Scientist: How can a small helical binder cover a surface that mixes tyrosine rings and leucines with polar side chains and a loop's backbone? Burying nonpolar groups is favorable, but polar groups that lose their water need new partners.

The target is a DUF6943 family protein from Flammeovirgaceae, possibly one domain of it: MYLIQSYSVNSSLQADFYIQSKGVNAGKPMREPSANCFIVLTDRSQLLPDYFYYMVLAAFNTGIFRKYLSGSVIPFLTQKDFSKALLEYYKRGG

The starting minibinder has 89 residues: NEEEEKEYEKVLEKILREIIGYSEKEAKKIAKKIAKKVEKDPVLKNLFNELLVAFGKYKQYRDGPKYSPEDLKKAKEDLKKKMKKLISQ

Predicted structure:
């Protein structure tokens, strides 16, 4: 239904939107890329980007991604931990 | 934070105008007021998060590949109910 990958300026992949990958706000969905983000690609035949965007935003607003941050100096969110956090939020009934 | 508040305001304005039926001016006014309250109140923030998911679901049935008038009707009514609940706070 969706794929996330690390953002690269040189990539030819067109992203549907972006997710911040570093800092205390890691997990925040964004309409424009930044230096440290994931790209998101949705299978539009199954899931529209805006639906997934608002799902991620709702989870982010609860602070759930903060439980999954790694690193001591500059916090970061891995793709695996993003998926775990999102699953936790929606398994809980979000 | 002000950037998040403005994003909330845009979503609220769209729902107030398209689903509830407020004028553009009234929708902007009400959306700004609610967005400020959502920033300050965890209970309202939870209701807003439910609204966000309901809005996304409505758009999925409105604009997505799967045609289902019944699912669209249900999604629209759920979204309207959630928006009205948030207004009443």
């Amino acid at each position: 239904m969706y794929l996330i990958q690390s953002y690269s300026v040189n990539s030819s992949l067109q992203a549907d939107f972006y997710i911040q990958s570093k800092g205390v706000n890691a997990g925040k969905p964004m309409r424009e890329p930044s230096a440290n983000c994931f790209i998101v690609l949705t299978d539009r035949s199954q899931l529209l980007p805006d639906y997934f965007y608002y799902m991620v935003l709702a989870a982010f607003n609860t602070g759930i991604f903060r439980k999954y941050l790694s690193g001591s100096v500059i916090p970061f969110l891995t793709q695996k931990d993003f998926s775990k956090a999102l699953l936790e939020y929606y398994k809980r009934g979000g | 934070n002000e950037e998040e508040e403005k994003e909330y305001e845009k979503v609220l304005e769209k729902i107030l105008r398209e689903i509830i039926g407020y004028s553009e001016k009234e929708a902007k006014k009400i959306a700004k007021k609610i967005a400020k309250k959502v920033e300050k109140d965890p209970v309202l923030k939870n209701l807003f998060n439910e609204l966000l998911v309901a809005f996304g679901k409505y758009k999925q049935y409105r604009d997505g590949p799967k045609y289902s008038p019944e699912d669209l009707k249900k999604a629209k009514e759920d979204l309207k109910k959630k928006m009205k609940k948030l207004i009443s706070q």

Colleague: It meets that surface mainly with its third helix, helped by its first. All the structures and binding effects we discuss are computed predictions, not experimental observations.

Scientist: The first replacement is Lys45→Met, in the binder's third helix, where the lysine rests against target Asn61. What happens?

Colleague: The modelled interface improves, and this becomes the running best. Met45 also lies against Asn61, so the gain may come from keeping that contact without a charge that is costly to desolvate.

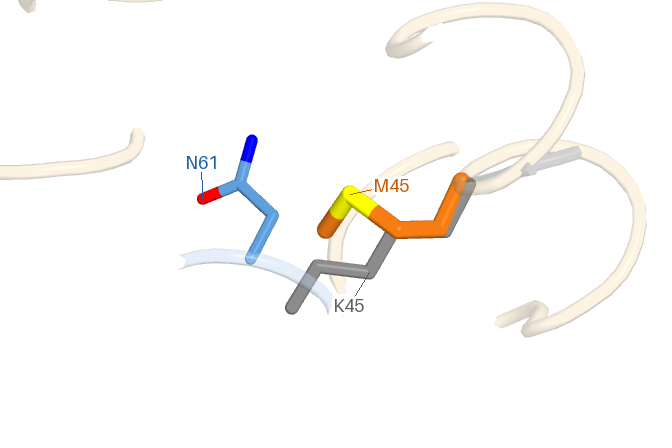
Lys45→Met beside target Asn61, with the old side chain gray, the new one orange and the target blue. Only one of the repeated predictions is pictured each time, with dashes for its possible hydrogen bonds; the text follows the consensus of the predictions, so the two can differ.

Scientist: What about Glu3→Asp + Phe48→Tyr? Glu3, in the first helix, grazes target Lys28, and Phe48, in the third, grazes target Asn61.

Colleague: The pair underperforms badly in silico and is dropped. No reliable bound arrangement emerges, so neither the shorter acid nor the added hydroxyl can be singled out.

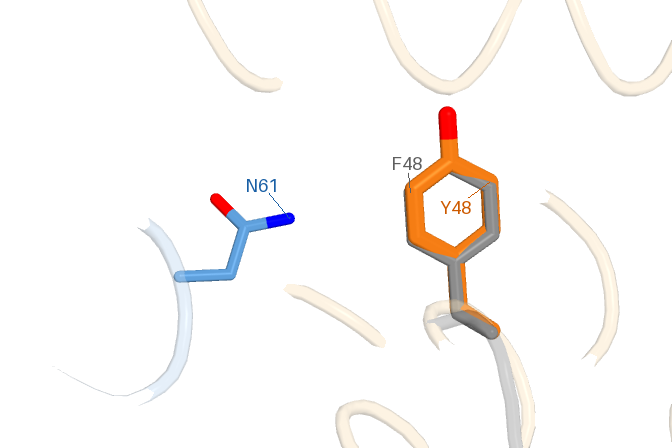
Phe48→Tyr with target Asn61.

Scientist: Next is Glu4→Tyr + Val53→Met. Binder Glu4 forms a salt bridge with target Lys28, while Val53, in the third helix, sits against target Tyr90.

Colleague: The modelled interface deteriorates sharply, and neither is kept. The binder's placement becomes uncertain. Either larger side chain might crowd its surroundings.

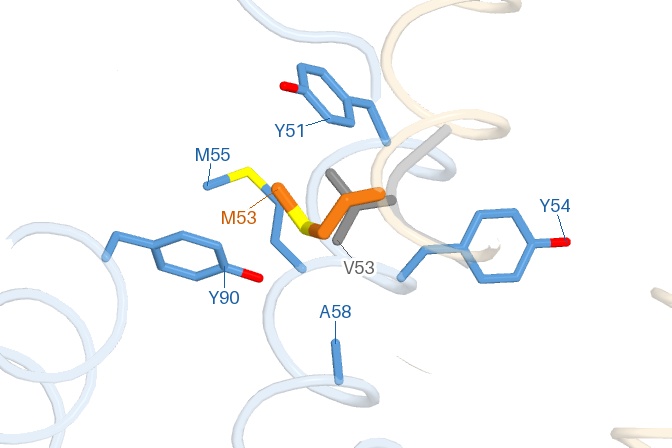
Val53→Met among target Tyr51, Tyr54, Met55, Ala58 and Tyr90.

Scientist: And Val43→Asn, at a third-helix position with no lasting target contact?

Colleague: The modelled interface is essentially unchanged, so valine stays. Asn43 doesn't engage the target either, which may explain the tolerance, although binder Glu7 stops leaning on target Tyr53.

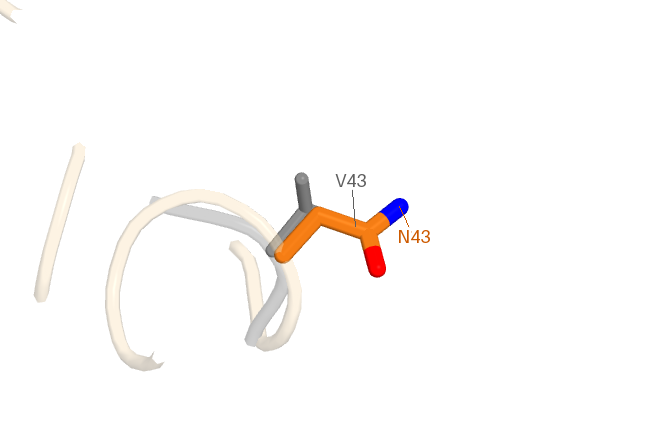
Val43→Asn, with no target residue close enough to show.

Scientist: Its neighbor also lacks a regular target partner. What does Leu44→Val do?

Colleague: It underperforms severely in silico and is set aside, with no dependable binding geometry. Valine is smaller and less suited to helices, but the contacts don't explain this loss.

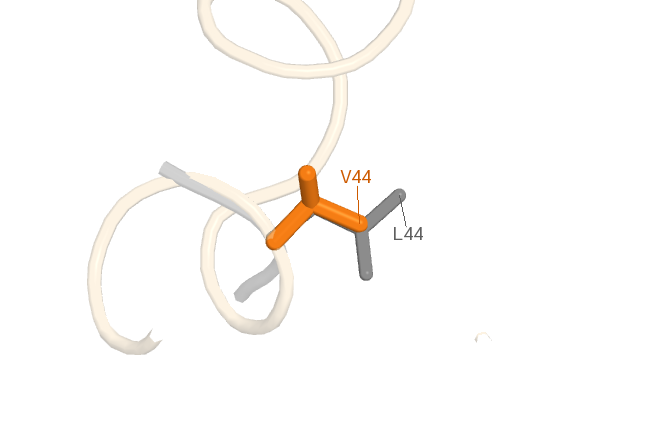
Leu44→Val, with no target residue in view.

Scientist: Take Leu52→Lys + Gln60→Glu, both in the third helix. Leu52 lies against target Tyr54 and Leu57. Gln60 hydrogen-bonds to the backbone of target Gln46 and Leu48, and touches target Leu47, Leu48 and Tyr51.

Colleague: The modelled interface deteriorates greatly, leaving no trustworthy placement, and both are discarded. Lysine brings charge to a nonpolar patch, and glutamate lacks glutamine's hydrogen-bond donor. Either could be responsible.

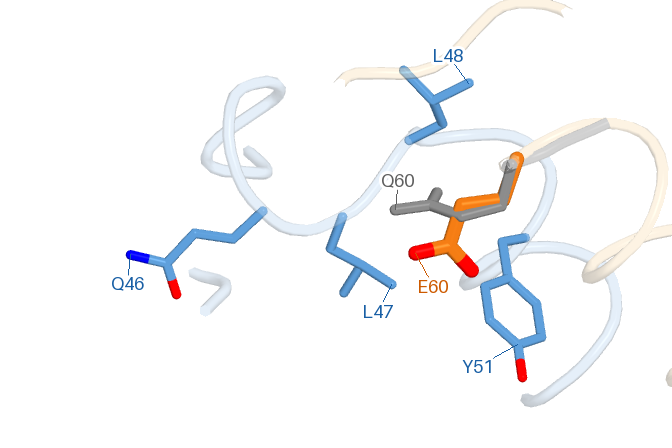
Gln60→Glu laid onto the earlier design's pose, beside target Gln46, Leu47, Leu48 and Tyr51.

Scientist: How about Lys10→Glu + Lys25→Glu? These lysines, in the first and second helices, have no sustained target contact.

Colleague: This step outperforms the running best in silico, and both join Met45. Neither glutamate settles against the target, so contacts don't account for it. The more negative net charge might help, perhaps by easing repulsion within this lysine-rich binder.

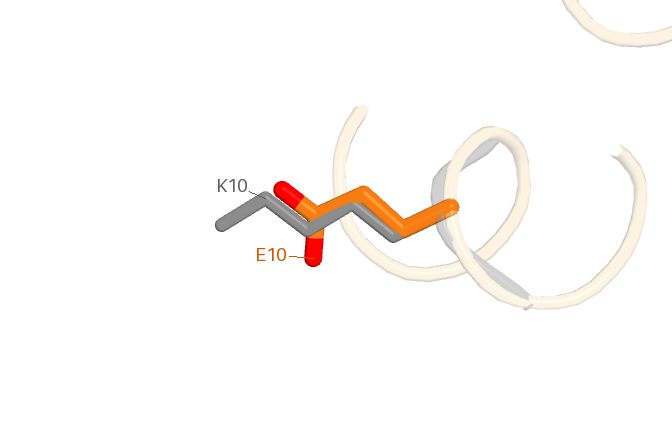
Lys10→Glu, with no target residue near enough to draw.

Scientist: Then comes Tyr8→Leu + Gly64→Ile. First-helix Tyr8 touches and hydrogen-bonds to target Asn61, while Gly64, in a binder loop, brushes target Leu48.

Colleague: It performs about equally in silico and isn't adopted. Leu8 loses hold of the target, Ile64 settles against target Ser45 and Gln46, and binder Gln60 loses its contact with target Leu47. Gains and losses may cancel.

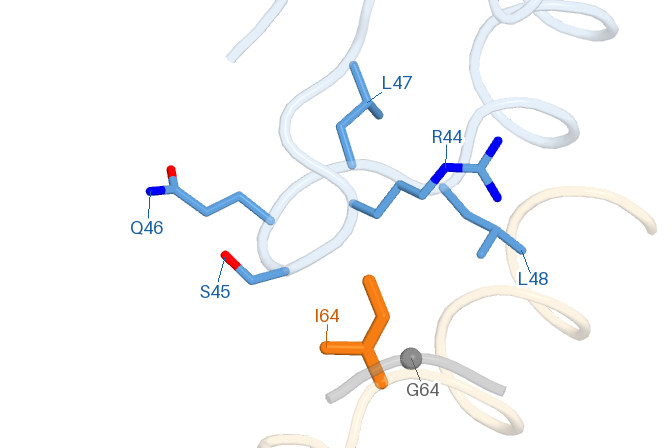
Gly64→Ile along the target loop from Arg44 to Leu48.

Scientist: What of Lys57→Gln? That third-helix lysine lies against target Tyr51.

Colleague: The modelled interface deteriorates markedly, so lysine stays. Gln57 still touches Tyr51, so the contacts alone give no explanation. Lysine's longer hydrocarbon chain or positive charge may suit the aromatic ring better.

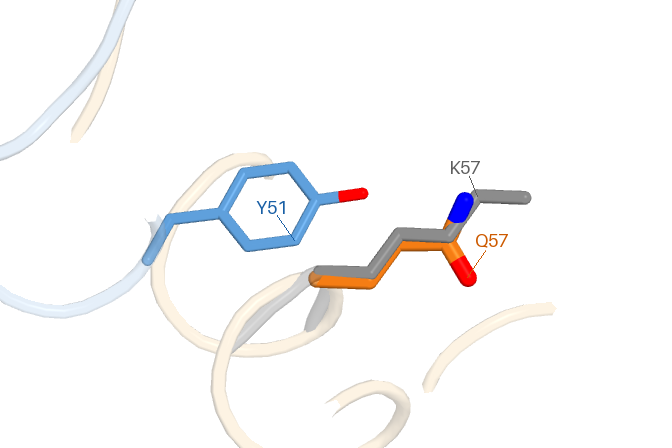
Lys57→Gln beside target Tyr51.

Scientist: Consider Glu7→Asp + Phe55→Tyr. Binder Glu7 touches and hydrogen-bonds to target Tyr53, and Phe55, in the third helix, meets target Tyr54.

Colleague: In silico it underperforms by a wide margin, and neither is retained. Asp7 loses steady contact, while Tyr55 still meets Tyr54. Aspartate may be too short, though the new hydroxyl could also carry a cost.

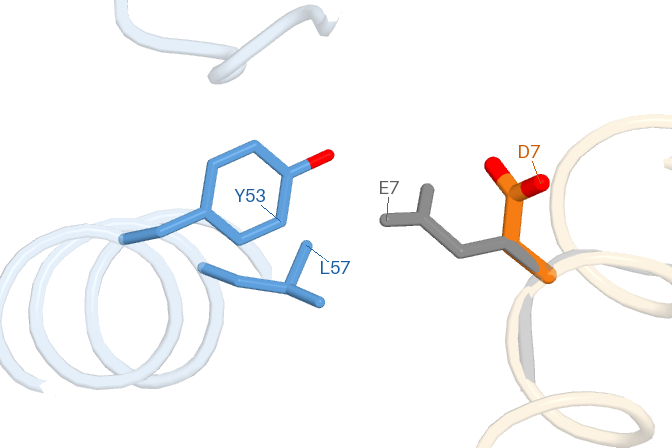
Glu7→Asp with target Tyr53 and Leu57.

Scientist: And Gln60→Val + Asp63→Tyr? Gln60 bonds to the target loop's backbone, while Asp63, further along the same binder helix, only skims target Leu48.

Colleague: Here the modelled interface deteriorates steeply, and the pair is dropped. No clear docking remains. Valine's side chain cannot hydrogen-bond, but the bulky tyrosine may contribute too.

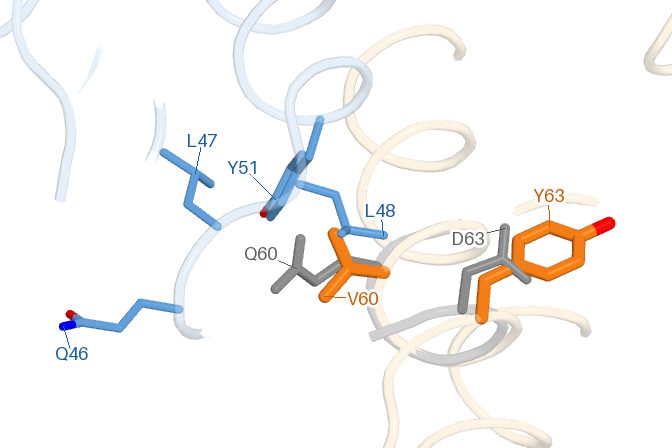
Gln60→Val + Asp63→Tyr laid onto the earlier design's pose, near target Gln46, Leu47, Leu48 and Tyr51.

Scientist: What about Met45→Ala + Gln60→Glu, changing the residues against target Asn61 and the target loop?

Colleague: This strongly underperforms in silico, without a reliable placement, so both are left behind. Glutamate at position 60 now features in two large losses, although trimming methionine could also remove useful contact.

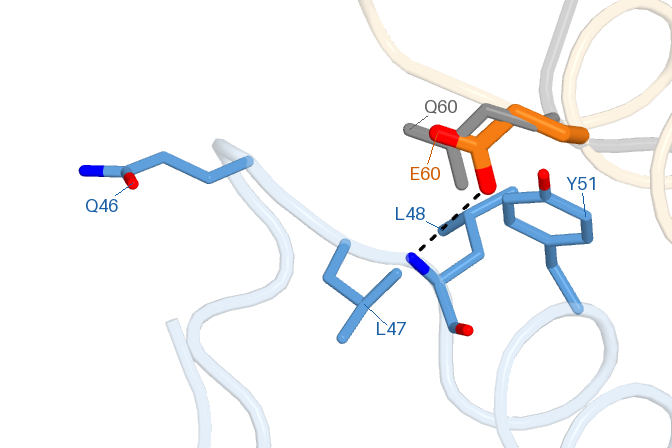
Gln60→Glu with target Gln46, Leu47, Leu48 and Tyr51.

Scientist: Now Tyr8→His + Gly56→Val. Binder Tyr8 bonds to target Asn61, and third-helix Gly56 has only glancing contact with target Tyr51 and Tyr54.

Colleague: The modelled interface deteriorates drastically, and neither carries forward. The bound geometry is unresolved. Valine may not fit so near two rings, or histidine may fail to reproduce tyrosine's contacts.

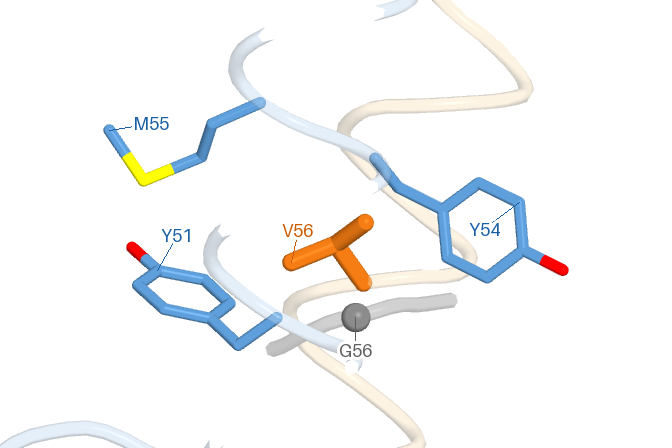
Gly56→Val near target Tyr51, Tyr54 and Met55.

Scientist: What does Gln60→Ile do alone, where glutamine bonds to the backbone of target Gln46 and Leu48?

Colleague: It underperforms heavily in silico and is rejected, with no convincing complex. This isolates position 60. Isoleucine, valine and charged glutamate all lack a side-chain hydrogen-bond donor, suggesting that the loop favors glutamine's amide.

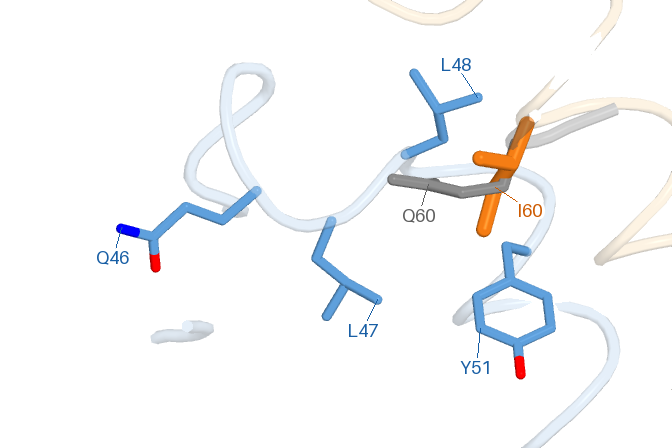
Gln60→Ile beside target Gln46, Leu47, Leu48 and Tyr51.

Scientist: How does Glu4→Asn + Tyr61→Lys fare? First-helix Glu4 rests on target Lys28 in a salt bridge, while third-helix Tyr61 has no consistent target partner.

Colleague: The modelled interface improves, and both enter the running best. Asn4 hydrogen-bonds to Lys28, and binder Lys61 makes no lasting contact. A neutral polar partner seems sufficient for Lys28, but either replacement could supply the gain.

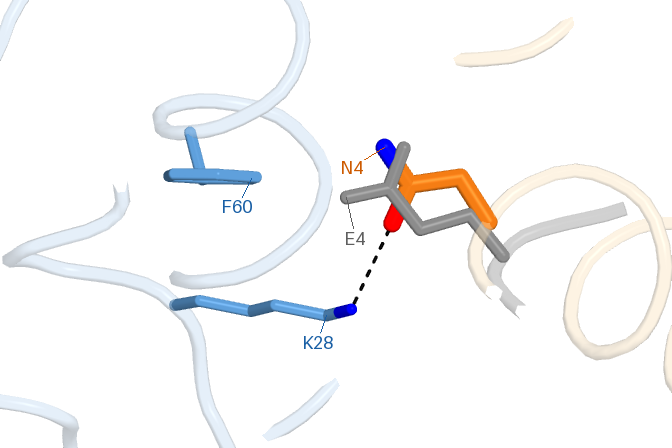
Glu4→Asn with target Lys28 and Phe60.

Scientist: And Asn49→Phe? This third-helix asparagine nestles against target Ala58 and Asn61, hydrogen-bonding to the latter.

Colleague: That variant greatly underperforms in silico, so asparagine stays. The binder can no longer be placed with confidence. The ring is probably too bulky here, and it cannot replace the hydrogen bond.

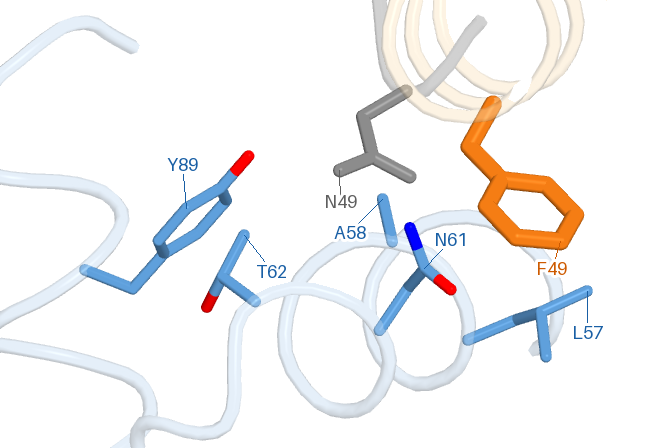
Asn49→Phe among target Leu57, Ala58, Asn61, Thr62 and Tyr89.

Scientist: What about Ile19→Val + Leu44→Val, in the first and third helices? Neither original residue steadily touches the target.

Colleague: The modelled interface holds about level, and the running best stands. Neither valine engages the target, though binder Asn49 gains a hydrogen bond to the backbone of target Ala58. Since Leu44→Val was very costly earlier, its effect seems to depend on the surrounding sequence.

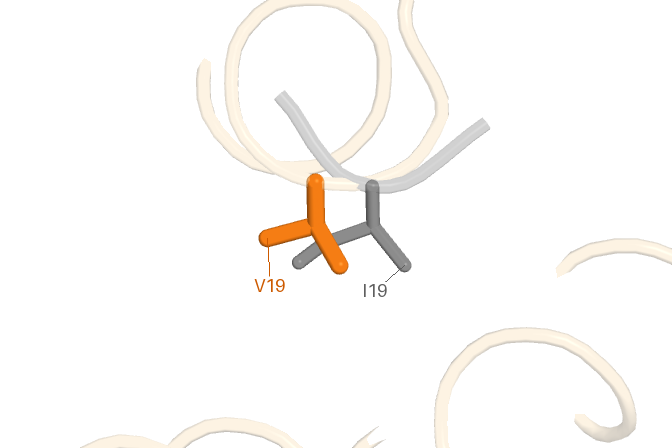
Ile19→Val, with no target residue close enough to appear.

Scientist: Which design is best overall?

Colleague: The one carrying Glu4→Asn + Lys10→Glu + Lys25→Glu + Lys45→Met + Tyr61→Lys. It far outperforms the start in silico, with a confidently predicted interface.

Its sequence is: NEENEKEYEEVLEKILREIIGYSEEEAKKIAKKIAKKVEKDPVLMNLFNELLVAFGKYKQKRDGPKYSPEDLKKAKEDLKKKMKKLISQ

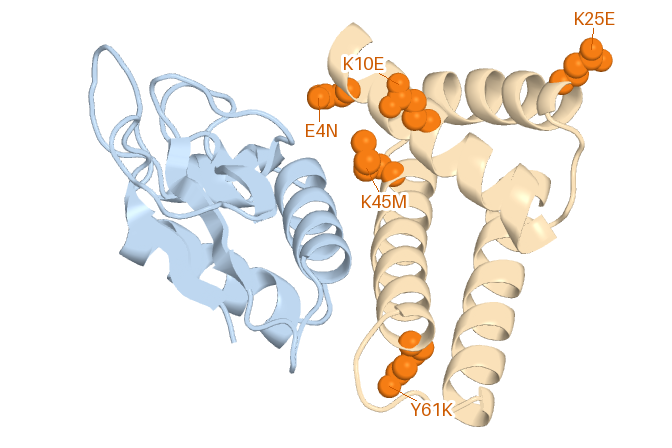
The final complex, with the target pale blue, the binder pale orange and side chains that differ from the start as orange spheres.

Scientist: So what does this target want from a binder?

Colleague: The predictions favor a helix with a nonpolar center and hydrogen-bonding amides on either side. Binder Leu52, Phe55 and first-helix Val11 gather on target Tyr54, and binder Val53 meets target Tyr90. On one side, binder Gln60 bonds to the target loop's backbone. On the other, binder Asn49 bonds to target Asn61, with binder Tyr8 and Met45 alongside. Polar contacts complete the surface: binder Asn4, Glu7 and Lys59 pair with target Lys28, Tyr53 and Asp50, respectively.

Single replacements give the clearest support to glutamine at binder position 60, asparagine at 49, methionine over lysine at 45, and lysine at 57 against target Tyr51. The predictions disfavor removing the donor at 60 or placing a large ring at 49. Paired steps warn, less certainly, against charge at 52, extra bulk at 53 or 56, and a shorter acid at 7. The glutamates at 10 and 25 are favored as a pair despite making no steady contact, so the binder's remaining surface deserves attention too.